Point mutations at the interface of a nanobody with a bacterial antibiotic biosynthesis monooxygenase

The nanobody covers a patch of a bacterial antibiotic biosynthesis monooxygenase that runs from a helix, through a proline-rich loop, into a strand. The helix presents mainly charged side chains, the loop is largely nonpolar, and the strand offers both side chains and backbone groups. All structures and binding effects described here, however plausible, are computed predictions and have not been measured.

Target sequence: MTIKTISETVNLQDQPAYIIKMRAKSGNGDKLFKLATIGMEKSGASDRFIILREDDDPDVLWNVEVFRSAEAKEGYETSALADELRDEIIDLLAEPPMRIAVHPYSALPLNQSVN

Starting nanobody sequence: QVQLVESGGGLVQPGGSLRLSCVASGFTTSSGSQYTMGWFRQAPGKEREGLSRIWVLRKSWTSYSDSVKGRFTISRDNAKNTVYLQMNSLKPEDTAVYYCARTDELPTNWDAYKYWGQGTQVTVSS

In silico complex, binder last:
Amino acid sequence: MTIKTISETVNLQDQPAYIIKMRAKSGNGDKLFKLATIGMEKSGASDRFIILREDDDPDVLWNVEVFRSAEAKEGYETSALADELRDEIIDLLAEPPMRIAVHPYSALPLNQSVN
Amino acid sequence: QVQLVESGGGLVQPGGSLRLSCVASGFTTSSGSQYTMGWFRQAPGKEREGLSRIWVLRKSWTSYSDSVKGRFTISRDNAKNTVYLQMNSLKPEDTAVYYCARTDELPTNWDAYKYWGQGTQVTVSS
């Protein structure tokens, strides 16, 4: 037997997060999304990370990123990976990015496959 | 230990010019730090008004409110950790306490500024 203990969950409301909007220079949306995806996949600092593309403008990206903790956020933000990605991303932008610090209030659980 | 200090205020006649300085100290300078600084003002009995912003990334962007566009210029000297507001064609309506502020966010509005200087008085009068 194994009894799953679900007595402790990370308190979502205590996790730091960002909402980010970026507009790529005209026609560079795919490059921007590729870089953002690399950042998401290699970061290791986040529990939840959603990259969104606007329906009406393929050059506009939104991110919602929820860090595991304040420490994980700081570790990523000061990392060489983050520095390298920031430099490449900034060169693609048509305008200043928007970034807002938030904390999640609530979220639906993700469906899990039972096999 | 973080601090923003404004200077350069004073009394000036209508049509005159002033340059305000905002010296930042104590902020952590990690590689790739991204932040926004802004200039604000508040006249007696009025709400605080955002005037100009500079987004500080590997390169910079600036923006201005309509009330000062064309007359005021924000700039930055990296070596001195200083942001400036050059104010030209000053009017009596520009009389206020001027503040610099900083946020580690990259906002689209004026509400997200966390760190504030003490303010410097600008008086435009004959």

Residues are numbered sequentially along each chain, without an antibody numbering scheme. Each design adds a mutation to the parent sequence, meaning the best sequence up to that point.

L106->N, in CDR3, is predicted to be detrimental to binding. The leucine rests against target residues P97, M98 and R99, and its backbone hydrogen-bonds to that of R99. With asparagine, the nanobody has no reliably modelled position on the target. A polar amide is probably a poor match for this largely nonpolar surface, and L106 stays.

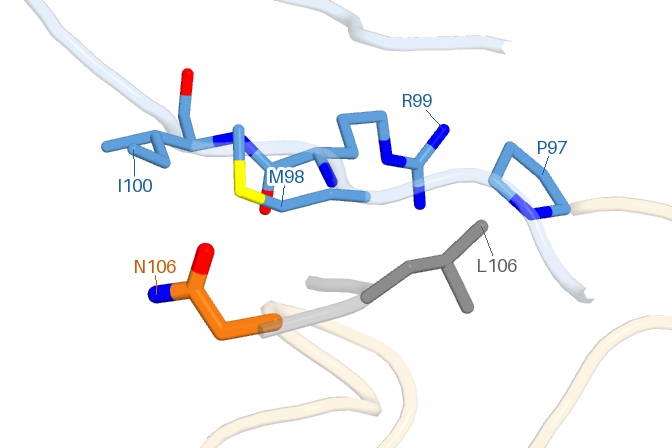
L106->N beside target P97, M98, R99 and I100, with the old side chain in gray, the new one in orange and target residues in blue. Each close-up shows one of several predicted models, with close polar atoms joined by dashes; only those that persist from model to model count as bonds in the text.

In the W55->L variant, predicted recognition of the target is poorer than in the parent sequence. This CDR2 tryptophan lies against target P96, and aromatic faces generally pair well with proline rings. The variant yields no dependable complex, so the value of the broad indole surface can only be inferred. W55 is retained.

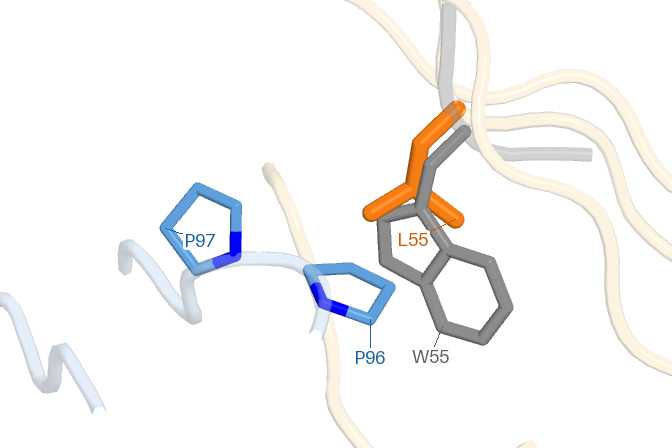
W55->L with target residues P96 and P97.

W61->V, also in CDR2, probably impairs binding. The tryptophan spans L93, E95, P96 and P97 of the target loop. Valine loses P97 and reaches I90 as the nanobody shifts, bringing binder R53 onto target P96 and binder W55 onto target I90 and L93. Meanwhile, binder S31 loses its hydrogen bond to target D83, and binder Q34 loses its packing against target R86 and its backbone hydrogen bond to R99. The new contacts apparently do not make up for these losses, and the mutation is dropped.

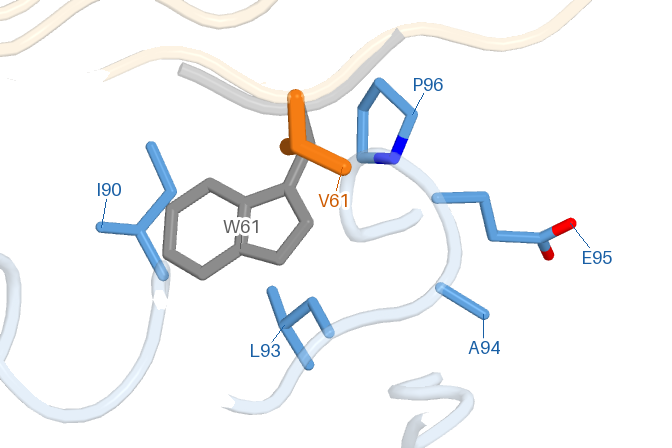
W61->V with target I90, L93, E95 and P96, the old binder superimposed on the new pose.

Given L106->I, the model expects diminished binding. Isoleucine matches leucine in size and hydrophobicity, yet the fit against target P97, M98 and R99 gives way to an uncertain placement. Together with the asparagine result, this suggests that shape matters as well as nonpolar character, since isoleucine branches closer to the backbone. The parent sequence is unchanged.

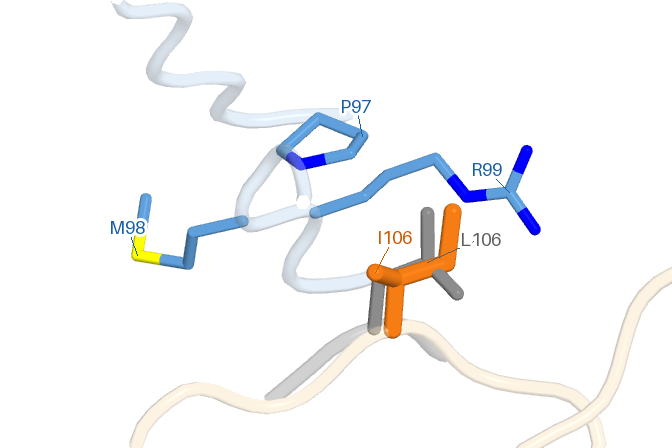
L106->I with target residues P97, M98 and R99.

The W55->M mutant is expected to bind far less avidly than the parent sequence. Methionine is nonpolar but flexible and has no flat face to lay against target P96, and no trustworthy binding geometry emerges. Neither aliphatic replacement stands in for tryptophan, which points to a need for its size or aromatic ring. W55 again stays.

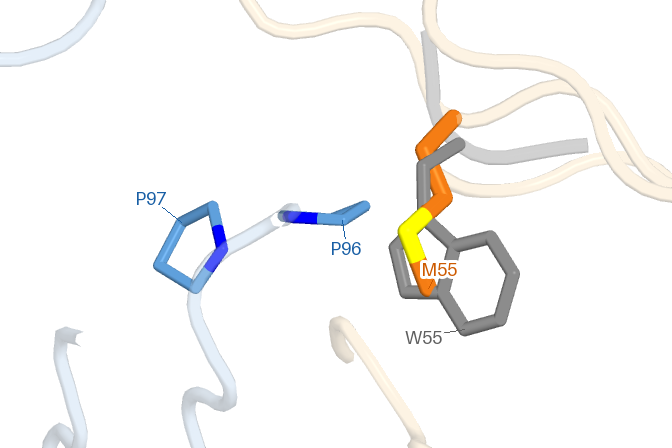
W55->M with target residues P96 and P97.

Applied to CDR3, E105->Y is predicted to weaken binding. The glutamate contacts target I100 and A101 and hydrogen-bonds to the A101 backbone, whereas tyrosine only grazes R99, I100 and A101. CDR1 also loosens, losing the hydrogen bonds from S31 and G32 to target D83 and R86, and the packing of Q34 against target R86. The bulky ring seems unable to replace the carboxylate at the strand, and it is not kept.

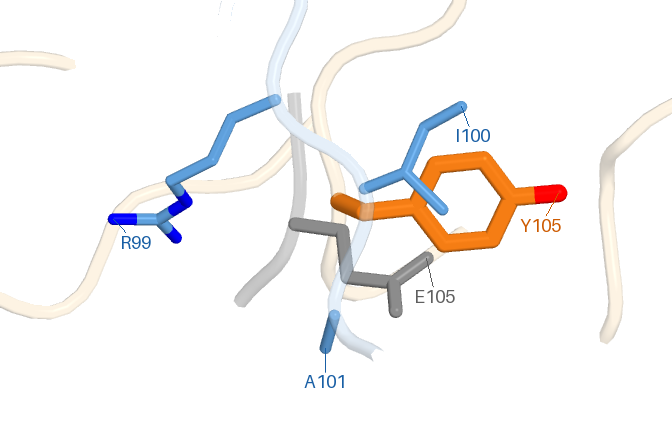
E105->Y with target residues R99, I100 and A101.

In the K59->R variant, modelled recognition improves over the parent sequence. The CDR2 lysine touches target I90 but sits near the positive charge of target K25. Arginine keeps the I90 contact without that close approach in this model. Binder R58 also trades a salt bridge with target D91 for one with D83, and binder E105 stops packing against target A101. Because arginine is also positive, reduced repulsion is a doubtful explanation. R59 is carried forward.

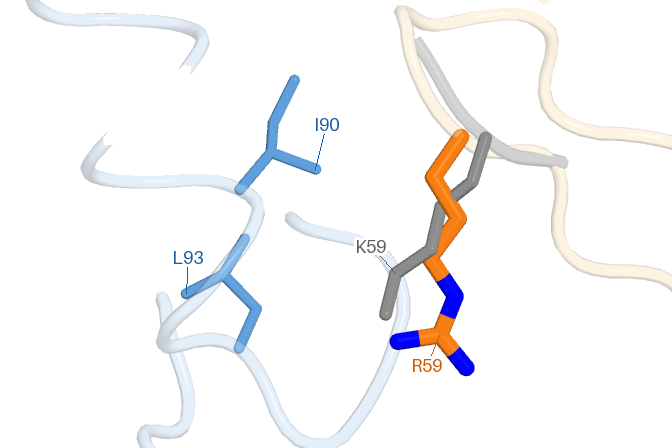
K59->R with target residues I90 and L93.

Q34->M, in CDR1, probably makes little difference to binding. Methionine preserves the contact with target R86 and the backbone hydrogen bond to target R99, and it lies along R99 where the glutamine side chain formed a hydrogen bond. Nonpolar contact may compensate for the lost polar one. The parent sequence keeps Q34.

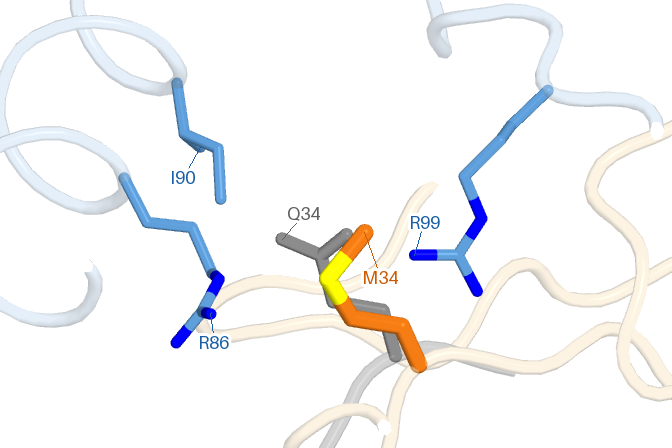
Q34->M with target residues R86, I90 and R99.

Given E105->G, the model expects greatly diminished binding. Glycine removes the side chain that meets target I100 and hydrogen-bonds to the A101 backbone, and the nanobody can no longer be placed with confidence. Loss of that anchor, perhaps with added flexibility in CDR3, is the likely cause. The mutation is discarded.

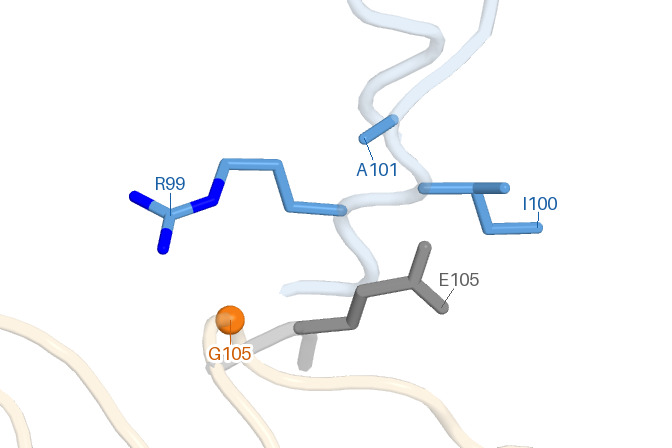
E105->G with target R99, I100 and A101, the variant superimposed on the earlier design's pose.

The R58->S mutant is predicted to bind about as well as the parent sequence. This CDR2 arginine forms salt bridges with target D83 and D87 and leans on D87 and I90. Serine scarcely reaches D87 and I90, while binder E105 regains contact with target A101. The salt bridges may contribute little overall, as is common for ion pairs exposed to water. R58 remains.

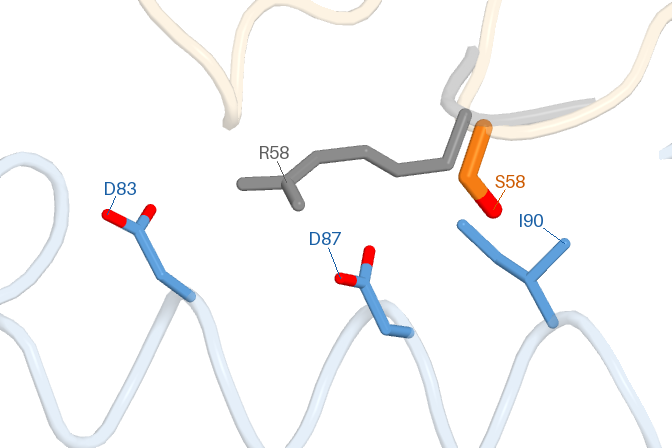
R58->S with target residues D83, D87 and I90.

P107->T, in CDR3, is predicted to be beneficial for binding. Neither residue makes a persistent contact with the target. Elsewhere, binder Q34 loses its side-chain hydrogen bond to target R99, and binder L57 and T108 lose contact with target I90 and M98, respectively. The contacts do not explain the gain, although removing proline could relax the backbone next to binder L106. T107 joins R59 in the parent sequence.

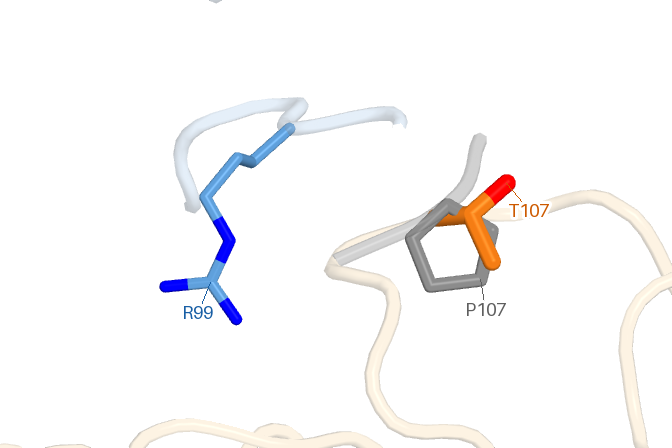
P107->T with target residue R99.

In the R58->E variant, computed recognition is about equal to that of the parent sequence. Arginine pairs with target D87, whereas glutamate rests against target R86 and forms a salt bridge with it, at the price of sitting near the negative D87. Binder Q34 recovers its hydrogen bond to target R99. The mixed charges of the helix appear to accommodate either sign, and the mutation is not adopted.

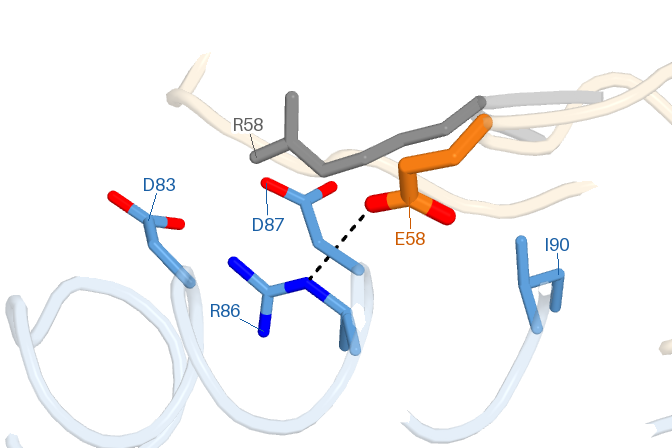
R58->E with target residues D83, R86, D87 and I90.

G32->S, in CDR1, probably leaves binding much as it is. The glycine only brushes target D83 and R86. Serine adds a hydrogen bond to the backbone of target E77, but neighboring binder S31 loses its bond to target D83, and the changes may cancel. G32 is retained.

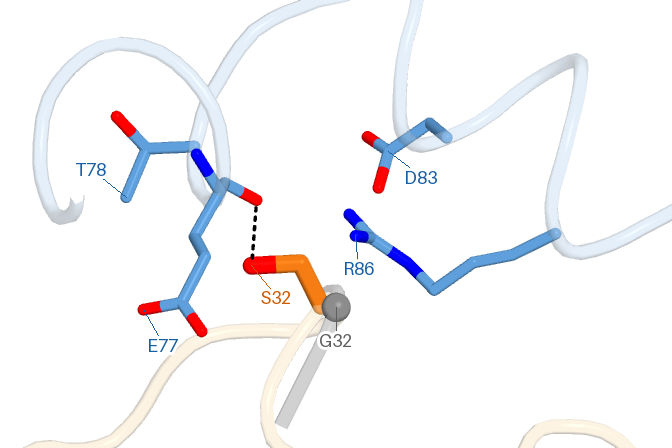
G32->S with target residues E77, T78, D83 and R86.

Given R58->K, the model expects essentially unaltered binding. Lysine maintains the packing and salt bridge with target D87, adds a salt bridge with D83 and touches I90. The hydrogen bond from binder Q34 to target R99 also returns. The extra contacts bring no evident benefit, consistent with a tolerant position, and R58 stays.

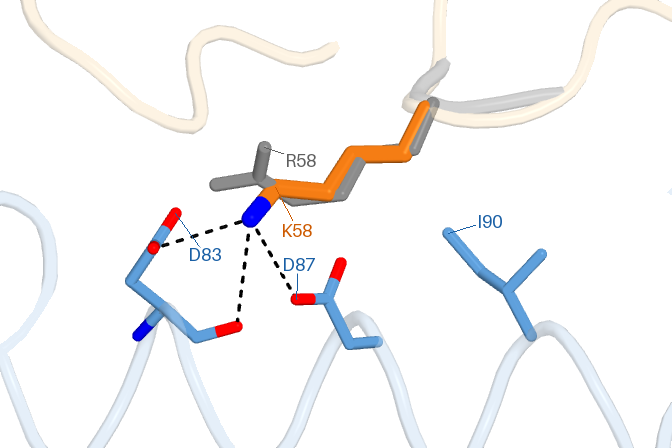
R58->K with target residues D83, D87 and I90.

The R59->M mutant is expected to bind far less avidly than the parent sequence. Arginine now only skims target I90 and L93, while methionine settles against I90 and binder Q34 regains its hydrogen bond to target R99. These contacts do not account for the large loss. The preference for arginine may reflect its charge or an effect on the nanobody's own loop. R59 is kept.

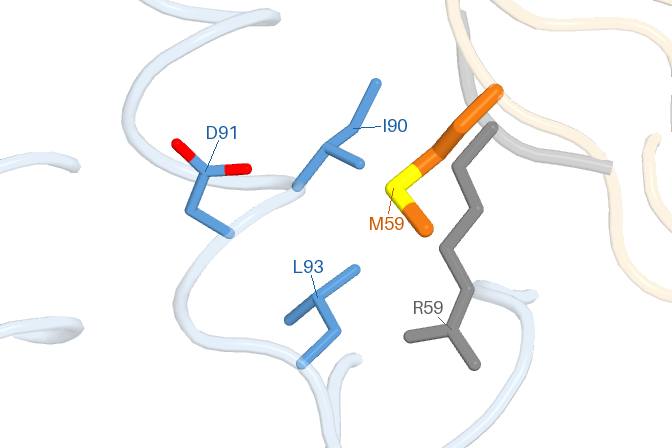
R59->M with target residues I90, D91 and L93.

E105->D is predicted to benefit binding. In the parent sequence, the glutamate still touches target I100 but no longer hydrogen-bonds to the A101 backbone. Aspartate keeps the contact and restores the bond. Its shorter side chain probably positions the carboxylate better against the strand, an interpretation that fits the losses with tyrosine and glycine, which lack that group. D105 is carried forward.

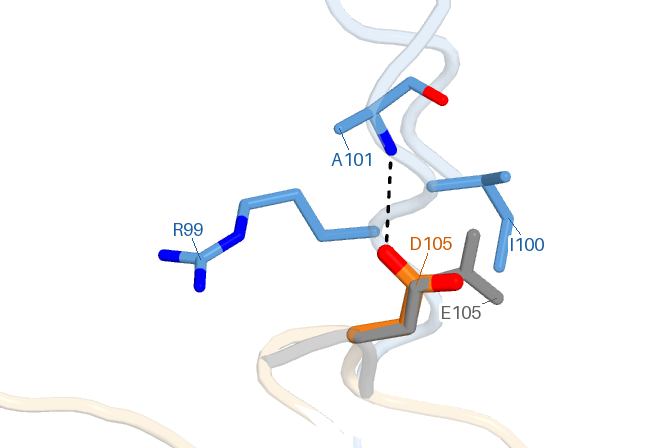
E105->D with target residues R99, I100 and A101.

The best design overall combines K59->R, P107->T and E105->D. Its predicted binding is far better than that of the starting nanobody, and its interface is modelled with confidence.

Final sequence: QVQLVESGGGLVQPGGSLRLSCVASGFTTSSGSQYTMGWFRQAPGKEREGLSRIWVLRRSWTSYSDSVKGRFTISRDNAKNTVYLQMNSLKPEDTAVYYCARTDDLTTNWDAYKYWGQGTQVTVSS

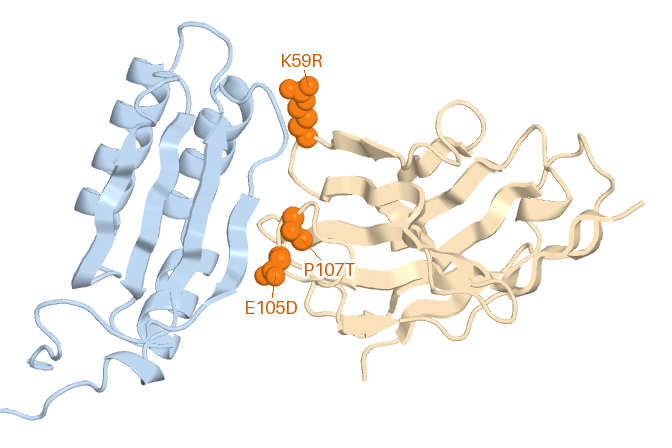
The final complex, with the target in pale blue, the binder in pale orange and the side chains that differ from the start as orange spheres.

The predictions favor a binder that hydrogen-bonds along the target strand and covers the adjoining loop with large aromatic side chains. At the strand, binder D104 and L106 make backbone hydrogen bonds with target R99. Leucine is preferred at 106 against target P97 to R99, and a carboxylate at 105, best supplied by aspartate, meets the backbone of target A101. At the loop, binder W55 and W61 both lie against target P96, with W61 extending over L93 and E95.

Arginine at binder position 59 and threonine at 107 are also favored, for reasons the contacts leave open; R59 even lies near target K25 in the final model. Binder position 58 tolerates positive, negative and small polar side chains, and positions 32 and 34 accept serine and methionine, respectively, without predicted gain. The predictions argue against smaller aliphatic residues in place of either tryptophan, asparagine or isoleucine at 106, glycine or tyrosine at 105, and methionine at 59.